Side-chain changes in a minibinder against an Exiguobacterium DUF952 protein

The binder covered a largely nonpolar surface of the DUF952 domain-containing protein from Exiguobacterium, made up of one face of a helix and the strands beside it. The 90-residue minibinder met this surface with its first and third helices.

Target sequence: MEPVIKIMTEAEYMIALSRGEINEPSLQSEGTIKCCTPQQIGKVVKKSYPGEAVVLVSLHVNRLGQLLHYELDEDGERYPHVYSAIPMTSVKQVQPYGSRDNGTVTYFAFERM

Starting binder: MAARKLSSKEIRKVLREARKTLKETFEFILDIQNNSEDGEINDEEAREAERLLRQNERLLKILRKQGPPPVVTVLEAEIRILRRLLRKHQ

Structure prediction before any mutation:
Amino acid sequence: MEPVIKIMTEAEYMIALSRGEINEPSLQSEGTIKCCTPQQIGKVVKKSYPGEAVVLVSLHVNRLGQLLHYELDEDGERYPHVYSAIPMTSVKQVQPYGSRDNGTVTYFAFERM
Amino acid sequence: MAARKLSSKEIRKVLREARKTLKETFEFILDIQNNSEDGEINDEEAREAERLLRQNERLLKILRKQGPPPVVTVLEAEIRILRRLLRKHQ
């Protein structure tokens, strides 16, 4: 199964952890929480989180089940979308993505989970 | 309690301390999450959690009224997480 990654700022992640779930305004306004694949991380960070310290939150794909759907975006790529708040029990691993000498190291760590 | 109104310079100094404490606490919490099952901590980790909890609580007391809402919200989140870890350790 291809990994599904929710990108969040450090602050957003702490708030979600304290509340027990990942929930964001897009769920109310659009009905989904947009996630990404590992290959899409760099693009999403550059576009949506410029200059911010973020974490890569990998999800247990099997626990998402029928709530996970891949949808075509205007940029021509398909992105995974989750159709509910994501309980913290569906979080597999959390890794910082930021100013490291080797951002690839963080990416490979996710793939070894 | 810091009931009096702080100057802009005083707030900026406290915010620098808050950012440092938030980052340190974030790193501690992530380390626990990645290295323990169900958030269980040992005695040494409990002592560190208590130290971080006291630091976050002191900063919240200072910043509750005059601090930027996002910083206050994260302080509250970290305090909740740290209290949960310590309650589970008992």
């Amino acid at each position: 199964m291809e990994p599904v990654i929710k990108i969040m700022t450090e602050a957003e992640y702490m708030i979600a952890l304290s509340r027990g779930e990942i929930n964001e305004p897009s769920l109310q306004s659009e009905g989904t929480i947009k996630c990404c694949t590992p290959q899409q991380i760099g693009k999403v960070v550059k576009k949506s989180y410029p200059g911010e310290a973020v974490v890569l939150v990998s999800l247990h794909v099997n626990r998402l089940g029928q709530l996970l759907h891949y949808e075509l975006d205007e940029d021509g790529e398909r992105y995974p979308h989750v159709y509910s708040a994501i309980p913290m029990t569906s979080v597999k691993q959390v890794q910082p993505y930021g100013s490291r000498d080797n951002g690839t190291v963080t990416y490979f760590a996710f793939e070894r989970m | 309690m810091a009931a009096r109104k702080l100057s802009s310079k005083e707030i900026r100094k406290v915010l620098r301390e808050a950012r440092k404490t938030l980052k340190e606490t974030f790193e501690f919490i992530l380390d626990i999450q990645n290295n323990s099952e169900d958030g269980e901590i040992n005695d040494e980790e409990a002592r560190e959690a208590e130290r971080l909890l006291r630091q976050n609580e002191r900063l919240l007391k200072i910043l509750r009224k005059q601090g930027p809402p996002p910083v206050v919200t994260v302080l509250e989140a970290e305090i909740r997480i740290l209290r949960r870890l310590l309650r589970k350790h008992q």

Binder helix 1 reached from Glu10, Tyr13 and Met14 on the target helix to Val55, Val94 and Pro96 on the strands. Binder helix 3 followed the target helix from Ala11 to Ser18. All structures and outcomes here were computed from models of the interface, and none was measured. Each mutant was made from, and compared with, the best design so far, called the template.

Mutant 1. R58Y replaced an arginine in binder helix 2 that had no lasting contact with the target. The mutant was level with the template by the score and was not kept. The tyrosine made no steady contact either, which probably explains the indifference.

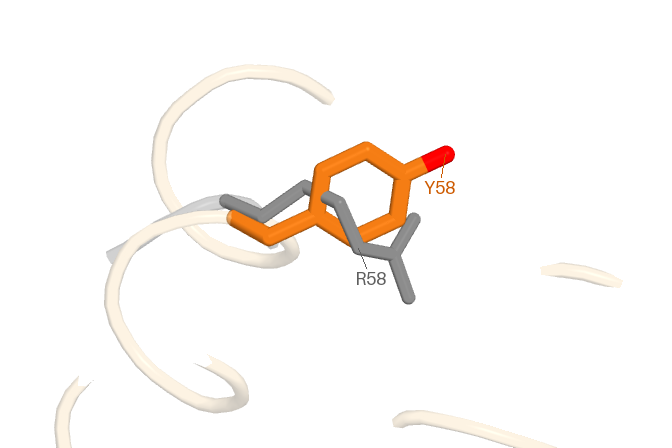
R58Y, with the old side chain gray and the new one orange; target residues, blue in close-ups, are too distant to appear here. Throughout, dashed lines are the polar contacts of just the one model drawn; some don't hold up in repeat predictions, and the text doesn't count them.

Mutant 2. A77Y put an aromatic ring in binder helix 3, where alanine had rested against target Ile15. It was a far poorer predicted binder. The complex could not be modelled with confidence, so the new contacts were unknown, but the ring may have been too large for the space.

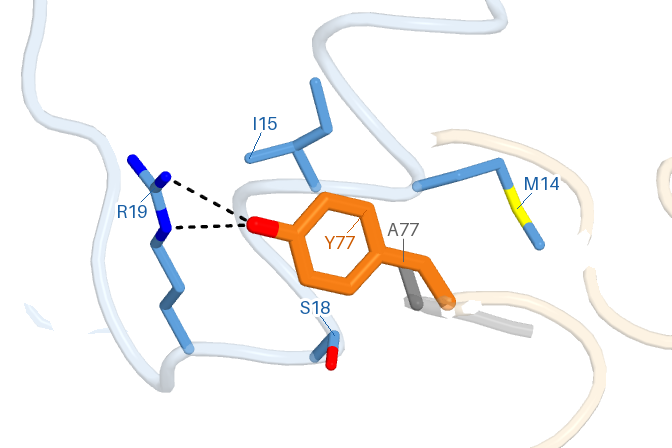
A77Y beside target Met14, Ile15, Ser18 and Arg19.

Mutant 3. N34W changed a helix 1 asparagine that hydrogen-bonded to the backbone of target Val94. The score hardly moved, and the template stayed. Tryptophan gave up that bond and lay against target Gln93 and Met113, so the added packing may have roughly repaid the loss.

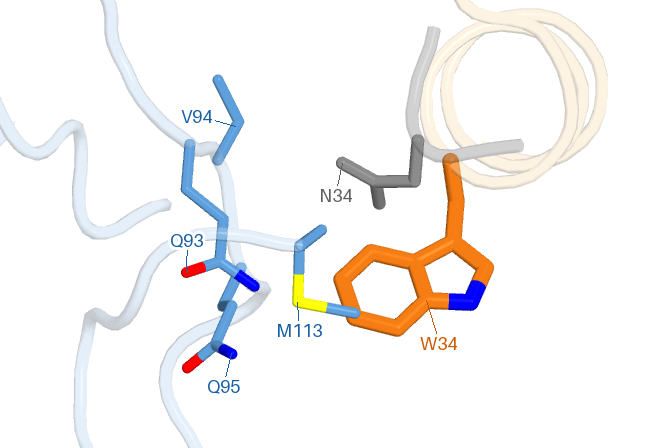
N34W with target Gln93, Val94, Gln95 and Met113.

Mutant 4. E78Q removed the charge from a helix 3 glutamate lying against target Met14. The mutant was superior by the score and became the template. Glutamine kept the Met14 contact, and binder Gln33 gained one with target Tyr13. A neutral amide of similar shape probably cost less than a carboxylate to shield from water beside methionine.

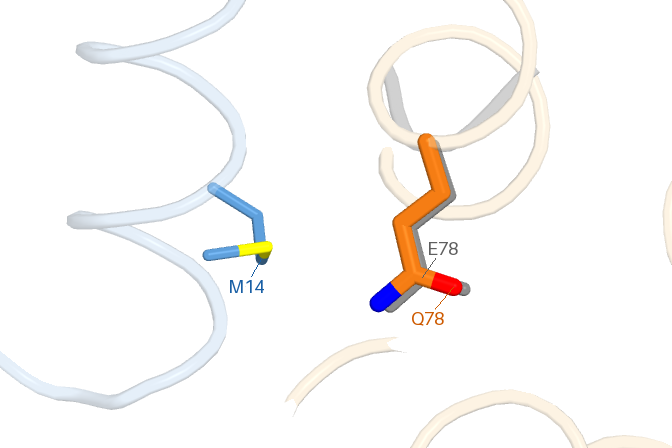
E78Q next to target Met14.

Mutant 5. F26Y added a hydroxyl to the helix 1 ring that sat among target Glu10, Met14 and Val55. This gave a poorer predicted binder. Tyrosine kept those partners and reached target Phe108, while binder Leu22 and Pro70 met target Phe110 and Met113, respectively. The added contacts did not explain the decline, though burying a hydroxyl without a partner might.

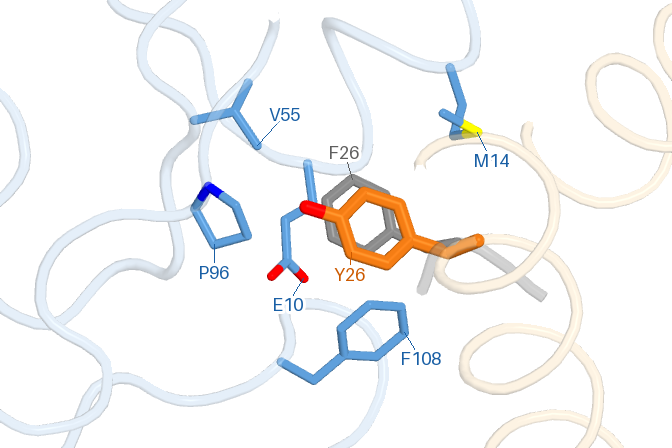
F26Y among target Glu10, Met14, Val55, Pro96 and Phe108.

Mutant 6. A77E placed an acidic side chain where the binder's alanine touched target Ile15. It was far inferior by the score. Glutamate still touched Ile15, hydrogen-bonded to target Ser18 and formed a salt bridge with target Arg19, but binder Arg80 lost its packing against Ser18. The polar pairings apparently could not offset fitting a larger residue into a tight spot.

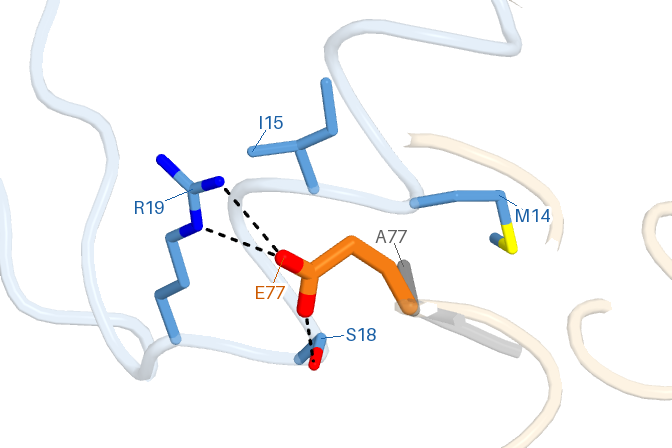
A77E with target Met14, Ile15, Ser18 and Arg19.

Mutant 7. L30W enlarged a helix 1 leucine nestled among target Tyr13, Val94 and Pro96. Predicted binding was much poorer. Tryptophan additionally reached target Val55 and Gln95, but the binder shifted: its Phe26 left Val55, and its Asn34 lost the hydrogen bond to Val94. The indole likely pushed its neighbours out of place.

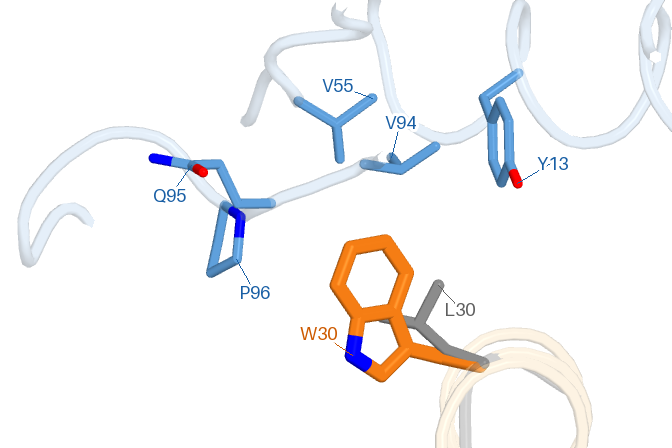
L30W, with the old binder laid onto the new pose, near target Tyr13, Val55, Val94, Gln95 and Pro96.

Mutant 8. I29W exchanged the helix 1 isoleucine that leaned on target Met14. The mutant proved far inferior by the score. Tryptophan touched target Met14 and Leu17, and some packing appeared elsewhere, but binder Gln33 lost target Tyr13 and Leu17, and binder Asn34 lost its backbone hydrogen bond. The bulk seemed to disturb the following turn of the helix.

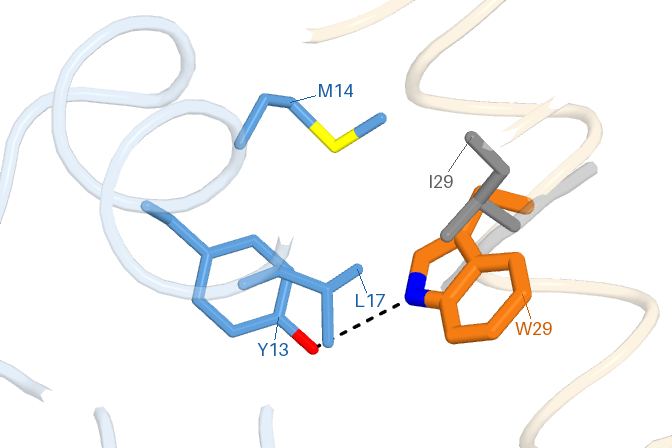
I29W beside target Tyr13, Met14 and Leu17.

Mutant 9. A77L substituted a larger aliphatic group for the binder alanine facing target Ile15. The result was a much poorer predicted binder, and no reliable placement on the target emerged. With aromatic, acidic and aliphatic replacements all costly, size was the likeliest common cause.

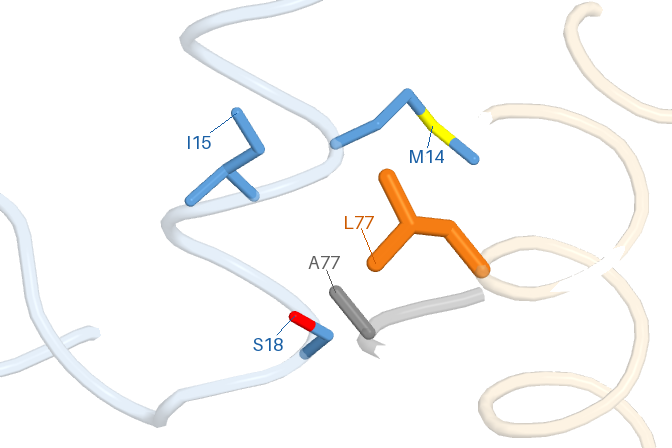
A77L near target Met14, Ile15 and Ser18.

Mutant 10. N34K put lysine in place of the binder asparagine bonded to the backbone of target Val94. Predicted binding was about the same, and the change was not kept. Lysine found no stable partner, suggesting that this hydrogen bond contributed little on its own.

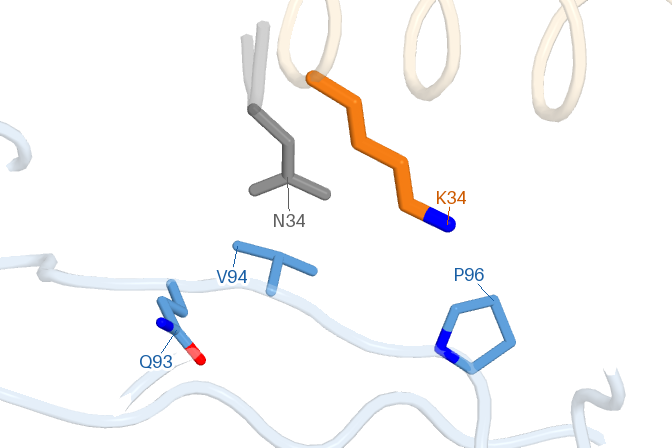
N34K with target Gln93, Val94 and Pro96.

Mutant 11. L30A shortened the binder leucine that contacted target Tyr13, Val94 and Pro96. It was inferior by the score. Alanine reached none of them, and binder Gln33 lost its hold on target Tyr13 and Leu17. New contacts from binder Phe26 and Asn34 apparently did not make up for the gap.

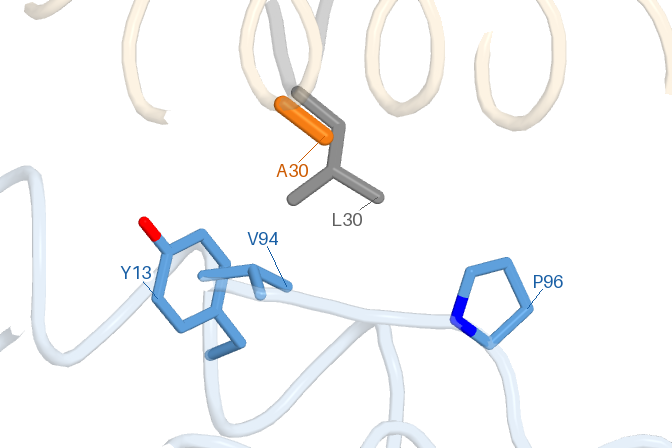
L30A facing target Tyr13, Val94 and Pro96.

Mutant 12. R80W replaced a helix 3 arginine that lay against target Ser18 and hydrogen-bonded to it. The mutant was a poorer predicted binder. Tryptophan kept the contact without the bond, and binder Arg84 lost its own bond to the Ser18 backbone. This end of the target helix probably suited a flexible hydrogen-bond donor better than a rigid ring.

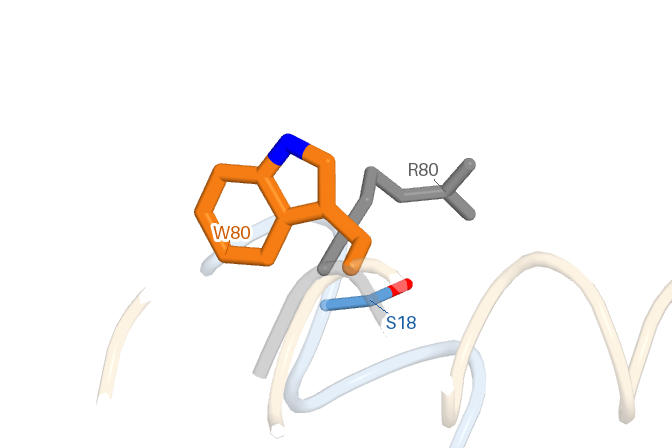
R80W next to target Ser18.

Mutant 13. Q78L turned the binder glutamine on target Met14 into a nonpolar residue. By the score, it was inferior to the template. Leucine still touched Met14, but the binder moved, breaking the salt bridge from its Lys23 to target Glu10 and the packing of its Gln33 against target Tyr13 and Leu17. The position thus seemed to favor polarity without negative charge.

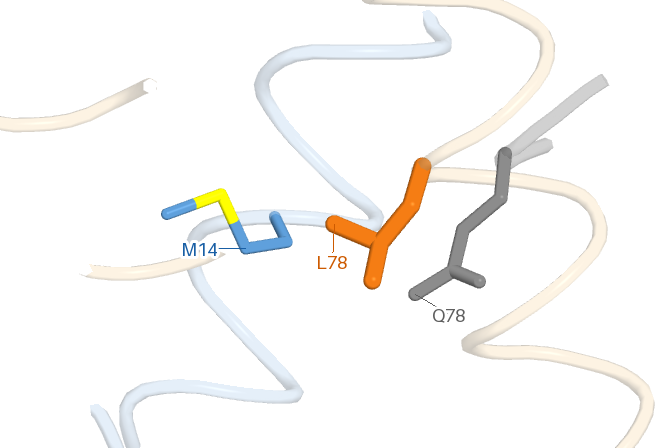
Q78L beside target Met14.

Mutant 14. L30Y introduced a phenol ring at the binder leucine between target Tyr13, Val94 and Pro96. It was a far poorer predicted binder. In a shifted pose, tyrosine lay along target Val94, Gln95 and Pro96, while binder positions 30 and 33 no longer packed against Tyr13. Binder Asn34 also lost its hydrogen bond. Like tryptophan, the ring probably overfilled a space that alanine underfilled.

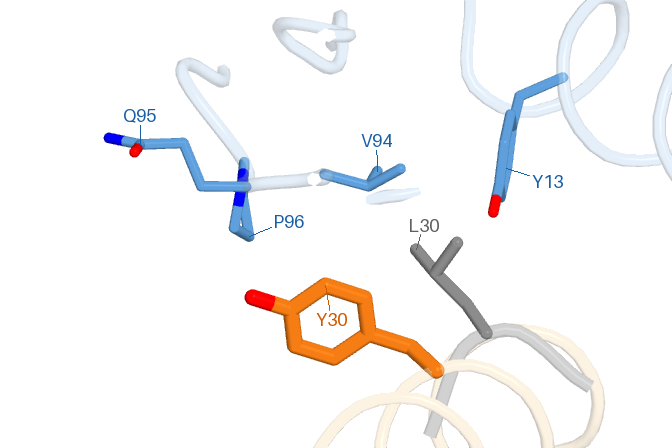
L30Y with target Tyr13, Val94, Gln95 and Pro96.

Mutant 15. Q33Y changed a helix 1 glutamine that hydrogen-bonded to target Tyr13 and touched both Tyr13 and Leu17. This was a better predicted binder and became the template, retaining E78Q. Tyrosine rested on Leu17 and the binder shifted, so that its Glu37 formed a salt bridge with target Arg63 and its Val74 met target Met14. The gain may have come from the ring covering leucine, from the new pose, or from both.

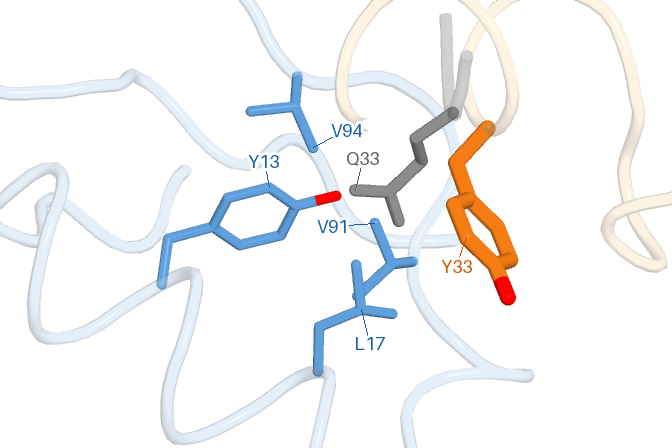
Q33Y among target Tyr13, Leu17, Val91 and Val94.

Mutant 16. F26Y was made on the new template, where binder Phe26 still contacted target Glu10, Met14 and Val55. The mutant was inferior by the score. Tyrosine added target Tyr107, but the recently gained contacts of binder Glu37 and Val74 disappeared. A decline on both templates suggested that the hydroxyl itself suited this site poorly.

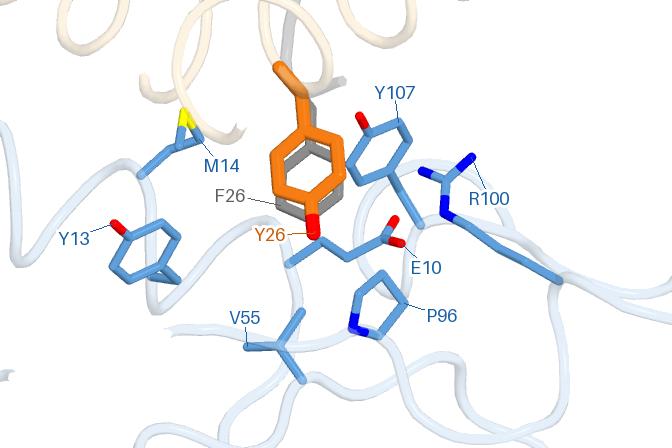
F26Y with target Glu10, Tyr13, Met14, Val55, Pro96, Arg100 and Tyr107.

Mutant 17. S36T added a methyl group to a binder loop serine with no persistent target contact. It was comparable by the score and was not kept. Threonine also stayed free of the target. The salt bridge from binder Glu37 to target Arg63 was lost, which argued against that bridge being the main benefit of Q33Y.

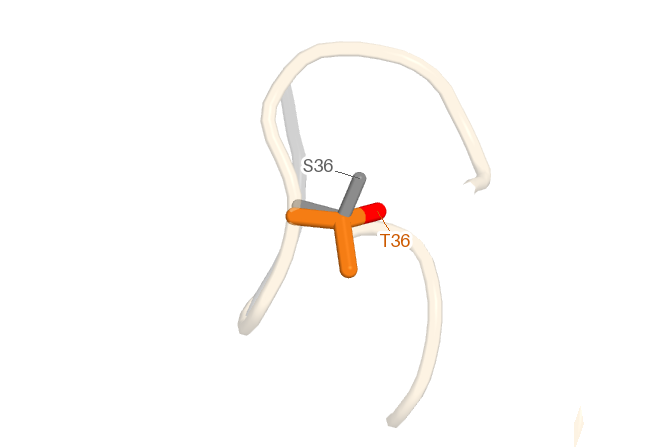
S36T, with no target residue near enough to be drawn.

The best design was mutant 15, carrying E78Q+Q33Y. It was a far better predicted binder than the starting design, and its interface was modelled with confidence.

Final binder: MAARKLSSKEIRKVLREARKTLKETFEFILDIYNNSEDGEINDEEAREAERLLRQNERLLKILRKQGPPPVVTVLEAQIRILRRLLRKHQ

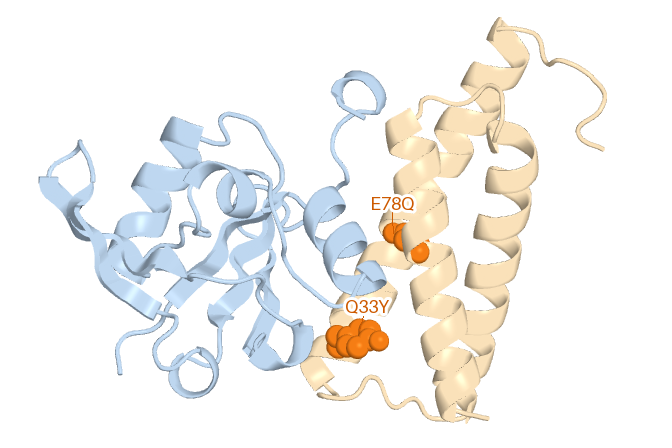
The final complex, with the target pale blue, the binder pale orange and the E78Q+Q33Y side chains as orange spheres.

The predictions favored a binder that surrounded target Met14 with closely fitted side chains, here Phe26, Ile29, Val74, Gln78 and Ile81. On binder helix 1, they preferred phenylalanine to tyrosine at 26 and isoleucine to tryptophan at 29. They also favored a medium-sized leucine at 30 against target Val94 and Pro96, and tyrosine at 33 over target Leu17. On helix 3, they favored a small alanine at 77 against target Ile15, a neutral amide at 78, and arginine at 80, which joined binder Arg84 around target Ser18. Binder positions 34, 36 and 58 tolerated the changes tried.

The changes to avoid were, above all, large rings at binder positions 29 and 30 and added bulk at 77. Trimming Leu30, adding a hydroxyl at 26, or making 78 or 80 hydrophobic carried smaller predicted costs. On this surface, a side chain that fitted its space appeared to matter more than one that reached additional target residues.